Mutating a minibinder against a Falsiroseomonas bella protein

The starting design was a helical minibinder of 67 residues, set against a beta-lactamase-related domain-containing protein from Falsiroseomonas bella. Structures and binding effects here are all computed estimates, not measurements.

Target: MGLDSITHILADLLAGMDAQEVMLWRRAVPAPAELLCRVGRPADGALPFPDVENGFAGTRFTEQGHLALAALDAPGGLLVIAARRDAPFGDRDAKALRSVLHALAVSKI

Starting design: MTEDERRQLRAFEEVKREAEELIEELEDEQLREDLKSLLEELEENLFGEKGEAAIRIFRFIIREGGQ

Predicted starting complex, target first:
Amino acid sequence: MGLDSITHILADLLAGMDAQEVMLWRRAVPAPAELLCRVGRPADGALPFPDVENGFAGTRFTEQGHLALAALDAPGGLLVIAARRDAPFGDRDAKALRSVLHALAVSKI
Amino acid sequence: MTEDERRQLRAFEEVKREAEELIEELEDEQLREDLKSLLEELEENLFGEKGEAAIRIFRFIIREGGQ
């Protein structure tokens, strides 16, 4: 799966979740987390890599705004996806992100 | 109903059929529940730009996750 396809799915999440920003990271310890793709408007401060475990799906409130988050192991390392906006997300939003991660995890990214 | 709404409804019915087939075949209970949750969200927000984006998200999951 190429970067264009990843960019398109993140853009669809941006619109479908009414998010301001959607980000995808990969972490393969011992290497630091790598930002694979980002769409939308960046926050004023850098959003630090969300250090969550395999299988996580949930929401958080941070200095940069509200997050919906999901994480899933993939062959290249842990994939983490986050959506950010100024209003709260629900649990269904985090589950939607985890569903996308399942598809990304079986693809060759 | 408008022509755009008819198109979206047809797209939804196609996606729902494919999703239900995938859900029945999946062994991963967490993914099955996540897809059911997403399908419910799509049904509640079928029309407009948000609905069209959700349909594209679902199609992505079906095509890439069904390999």

The binder lay with two helices across a mostly helical surface. Helix 2 faced a basic stretch of the target, with Q30 and D34 at target R98, L31 on target H102, and E41 and E44 at target R92. Helix 3 paired R56 with target D12 and set I57, F60 and I61 on a largely nonpolar patch that included target I9, L13, V100 and L104. Each step mutated the current lead, initially this design.

Step 1. The R56A variant was predicted to lose much of its affinity. R56, on binder helix 3, had packed against target D12 and formed a salt bridge with it. Alanine has neither the reach nor the charge for that, which probably explains why the variant found no reliable placement on the target.

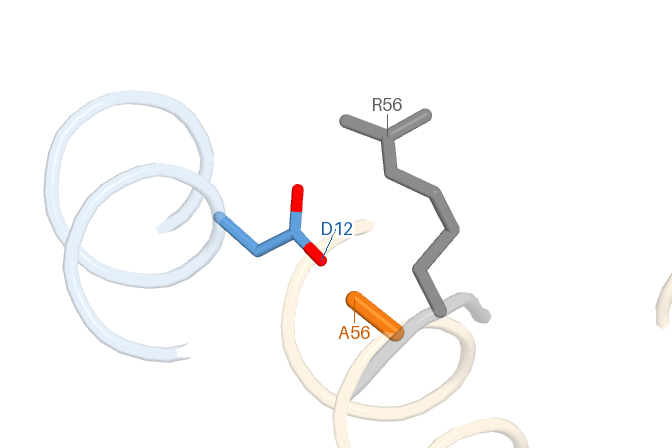
R56A beside target D12, with the old side chain in gray, the new one in orange and the target in blue. In every panel, a dashed line is a polar contact in that particular model; the discussion ignores those that don't recur across predictions.

Step 2. Given R56Q/F60L/E64D, binding was expected to fall far short of the current lead. Glutamine removed the charge facing target D12, leucine replaced the ring lying on target M1, I9, A103 and L104, and aspartate shortened the side chain touching target M1. No dependable complex emerged, and the three effects could not be separated.

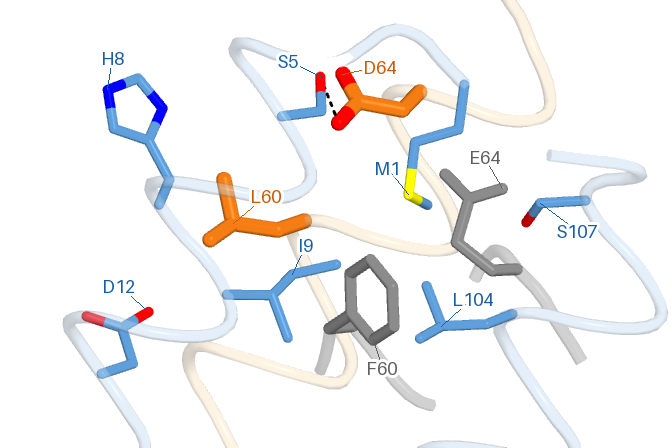
F60L and E64D with target M1, I9, D12 and L104.

Step 3. With R56K/F60I, predicted recognition of the target deteriorated sharply, again without a settled pose. Lysine kept the positive charge that had paired with target D12, so charge alone did not preserve this pair of positions. Arginine's forked head, the broad ring of binder F60, or both may have been needed.

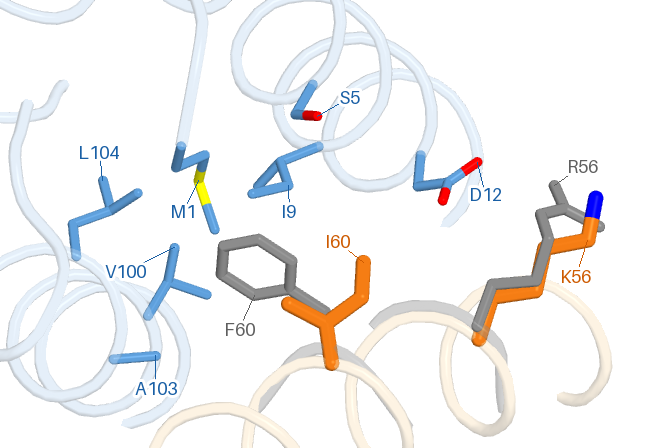
R56K and F60I with target I9, D12, A103 and L104.

Step 4. The Q30M/L35F/R56Y variant was modelled as a far weaker binder than the current lead, and its position was uncertain. Methionine gave up the amide that hydrogen-bonded to target R98, and phenylalanine added bulk where leucine had only grazed target S99. Tyrosine could not form a salt bridge with target D12, a loss that, judging from step 1, might have sufficed.

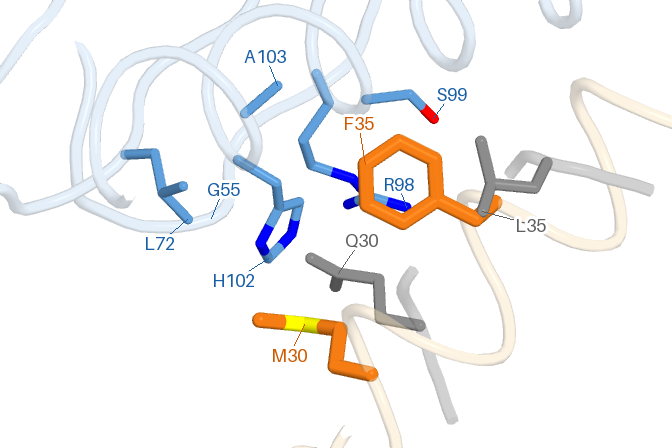
Q30M and L35F with target R98, S99 and H102.

Step 5. For A53G/F60W, the computed verdict on binding was much worse, with no trustworthy pose. Glycine removed the methyl resting on target A15 and may have loosened binder helix 3. Tryptophan may have been too large for the site between target I9 and L104. Either could have been responsible.

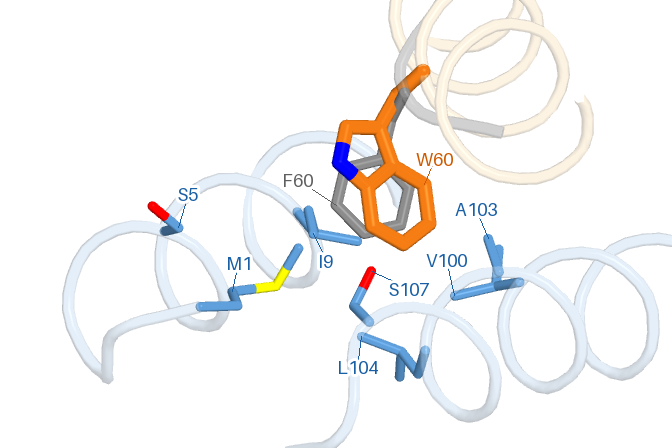
F60W with target M1, I9, A103 and L104.

Step 6. The L31H variant gained predicted affinity and became the current lead. Histidine packed on target H102, as leucine had. Elsewhere on helix 2, binder L38 settled onto target A96, while binder E41 lost its salt bridge to target R92. These offsetting changes did not clearly explain the gain.

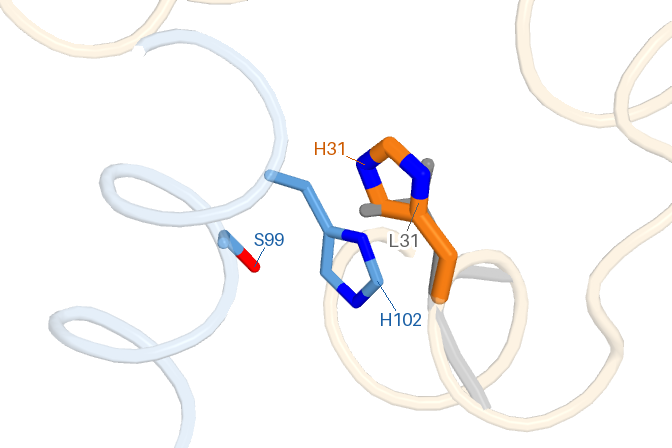
L31H with target S99 and H102.

Step 7. Given E44K, the variant was expected to bind far less well than the current lead. The salt bridge from binder E44 to target R92 gave way to two positive charges close together, the likely cause. Binder E41 recovered its own bridge to that arginine and no longer sat close to the acidic target D93, but this did not compensate.

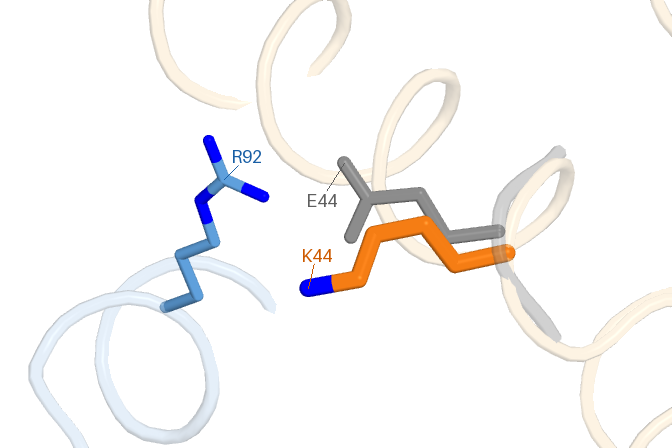
E44K beside target R92.

Step 8. With R7K/E41D/E52R, predicted recognition improved, and all three mutations were carried forward. Binder E41 had packed on target R92 while lying near the like charge of target D93; the shorter aspartate kept the packing and formed a salt bridge with the arginine. Binder E64 also picked up target A103. Binder positions 7 and 52 made no steady contact before or after, so the new bridge was a plausible cause, though not an isolated one.

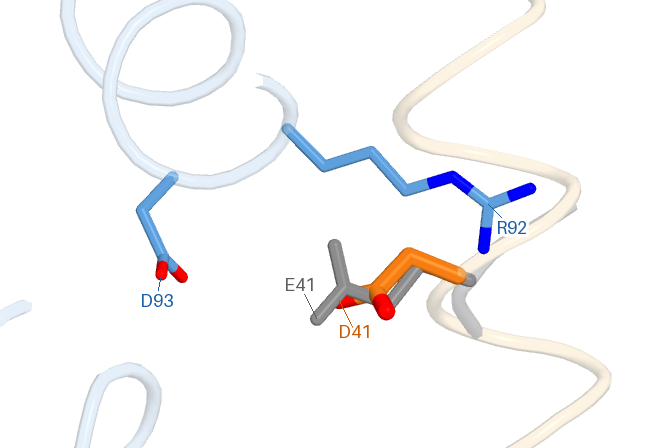
E41D with target R92 and D93.

Step 9. The A54G/F58L variant was modelled as a stronger binder and took over as the current lead. Neither helix 3 position held a lasting contact with the target, before or after, and binder L38 lost its packing on target A96. The contacts did not account for the gain; a shift in the binder's internal packing was one possibility.

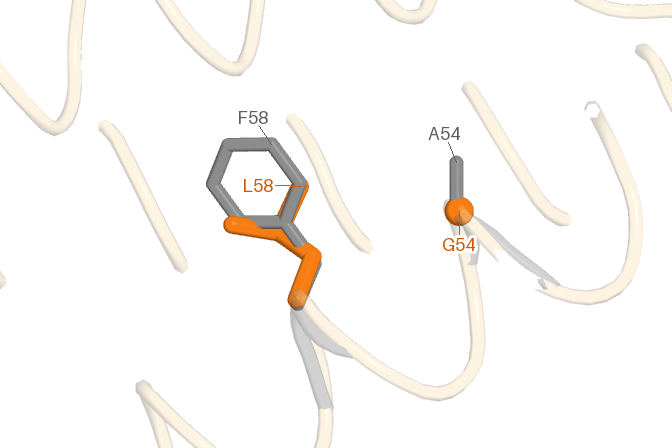
A54G and F58L, with no target residue near enough to be drawn.

Step 10. For D34Y/L35I/I61L, predicted binding worsened greatly. Tyrosine packed on target K95, R98 and S99, but traded aspartate's salt bridge with that arginine for a hydrogen bond, and binder Q30 stopped packing there. Binder I35 lost the faint touch on target S99, while L61 still lay on target S99 and V100. New contacts from binder K50 to target D18 and binder A53 to target D12 did not rescue it. Losing the acid was a likely contributor.

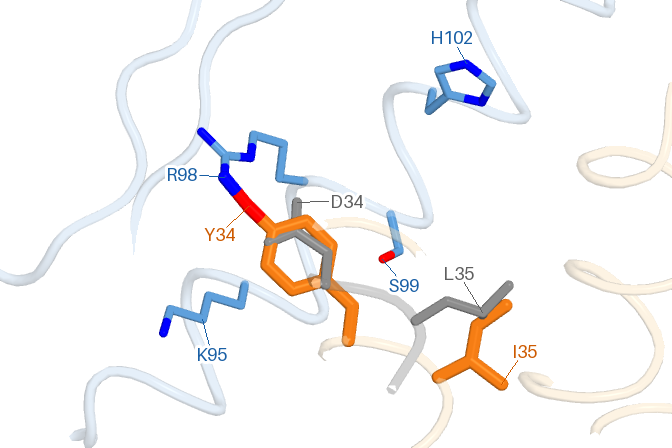
D34Y and L35I with target K95, R98 and S99.

Step 11. The E64K variant roughly kept its predicted affinity, and the current lead stood. Lysine packed on target M1 and A103 just as glutamate had. Neither formed a salt bridge, which suggested that this late position in helix 3 offered mainly the hydrocarbon part of its side chain, whatever the charge.

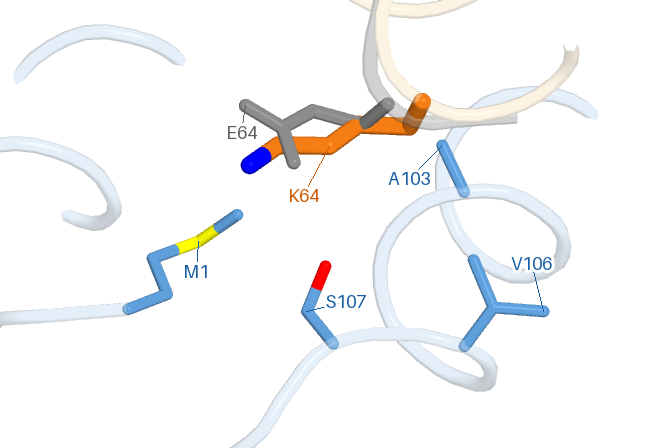
E64K with target M1, A103 and S107.

Step 12. Given I61M, the variant was expected to fall well below the current lead in binding. Isoleucine had covered target S99 and V100, whereas methionine held only the serine. The flexible, unbranched chain apparently fitted this nonpolar spot less well, although equally hydrophobic character might have seemed enough.

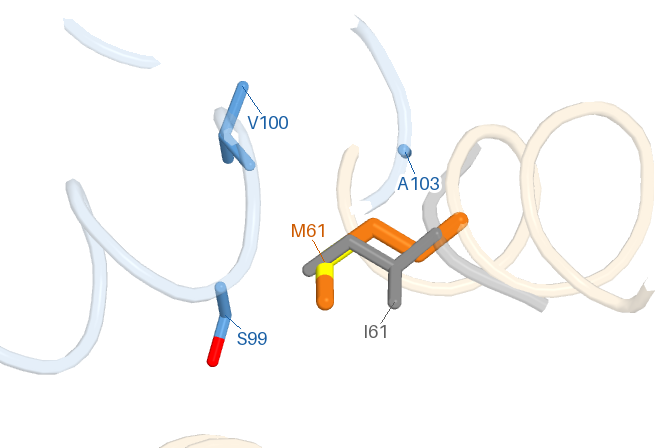
I61M with target S99, V100 and A103.

Step 13. With H31I/R52E, predicted recognition continued about unaltered, and neither mutation was kept. Isoleucine packed on target H102 in place of histidine, binder position 52 remained clear of the target, and binder E64 added a contact with target S107. Neither the ring nor the charge appeared essential.

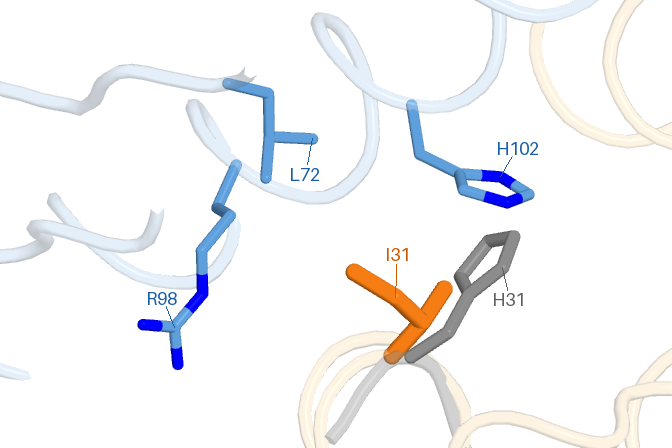
H31I with target L72, R98 and H102.

Step 14. The K50N/F60V variant was computed to be a much weaker binder than the current lead. Asparagine lost lysine's contact with target G16. Valine reached only target I9, giving up M1, A103 and L104. Binder A53 also left target A15, and binder I57 left target I9. Much of helix 3 thus lost its seating, plausibly because valine was too small, though K50N may have shared the blame.

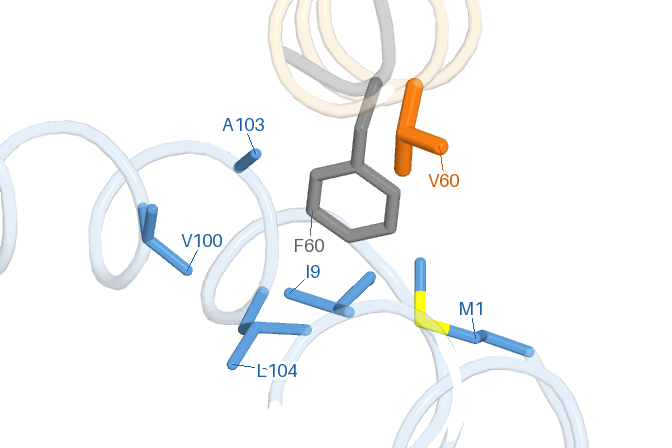
F60V with target M1, I9, A103 and L104.

Step 15. For H31T, predicted binding held about steady, leaving the current lead in place. Threonine still packed on target H102, and binder E64 again reached target S107. With step 13, this suggested that the gain in step 6 had not depended on anything unique to histidine.

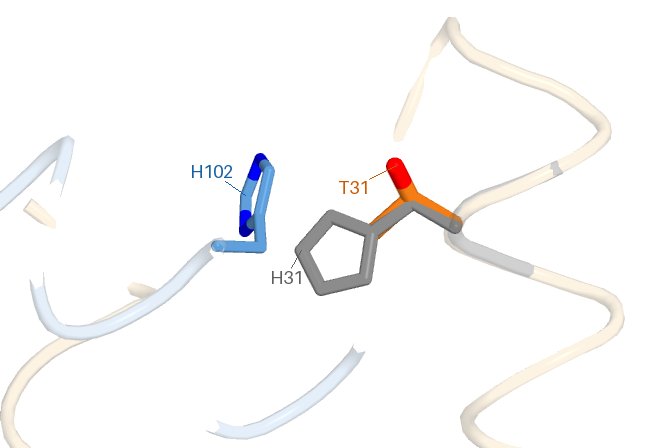
H31T beside target H102.

Step 16. The L38E variant lost predicted affinity. Leucine, on binder helix 2, had only brushed target A96 and S99. Glutamate packed on that alanine, and binder A53 gained target D12, but the new carboxylate found no salt bridge. Partly burying an unpaired charge may have cost more than the packing returned.

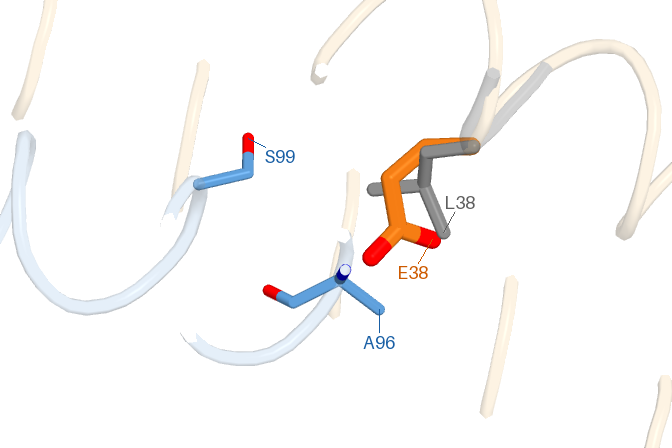
L38E with target A96 and S99.

Step 17. Given D34G, binding was expected to fall far short of the current lead, and no convincing pose was found. Glycine removed the side chain that had packed on target K95 and bridged to target R98. It may also have weakened binder helix 2, but the result agreed with step 10 in pointing to the acid.

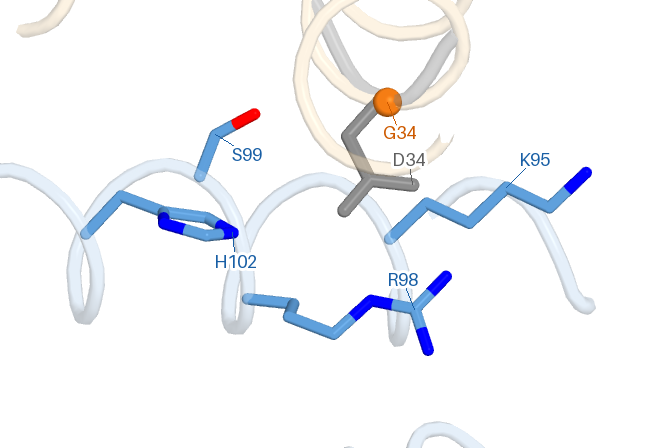
D34G laid onto the earlier design's pose, with target K95, R98, S99 and H102.

The best design was that of step 9, carrying R7K/L31H/E41D/E52R/A54G/F58L. It was predicted to bind far better than the start, with a confidently modelled interface. There, binder E33 also bridged to target K95 and binder E49 packed on target A15, while binder D41 lay near target D93 as well as bridging to R92.

Final design: MTEDERKQLRAFEEVKREAEELIEELEDEQHREDLKSLLEDLEENLFGEKGRAGIRILRFIIREGGQ

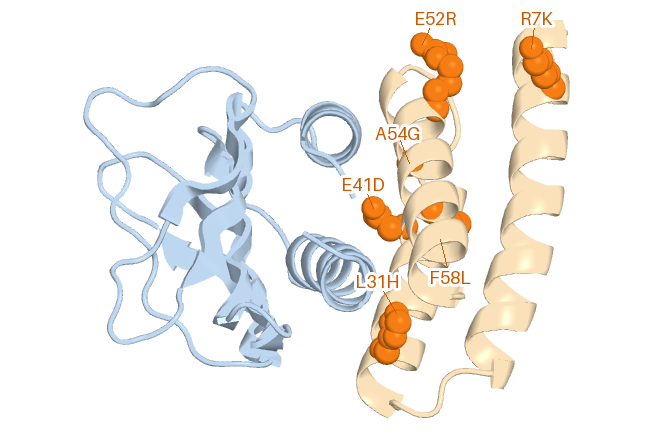
The whole final complex, with the target pale blue, the binder pale orange and side chains that differ from the start as orange spheres.

For this target, the predictions favored paired charges around a closely fitted nonpolar center. On binder helix 2, they favored acids at 34, facing target R98, and at 41 and 44, facing target R92. On helix 3, they favored arginine at 56 against target D12 and isoleucine at 61 on target V100. I57 stayed on target I9 and L13 but was never varied. Phenylalanine seemed best at binder position 60, although every replacement came with other mutations. Binder position 31 accepted histidine, isoleucine or threonine, and 64 accepted either charge. The predictions argued against stripping the charge from binder 34 or 56, placing a positive charge at 44, putting an unpaired acid at 38, or swapping the branched side chain at 61 for methionine.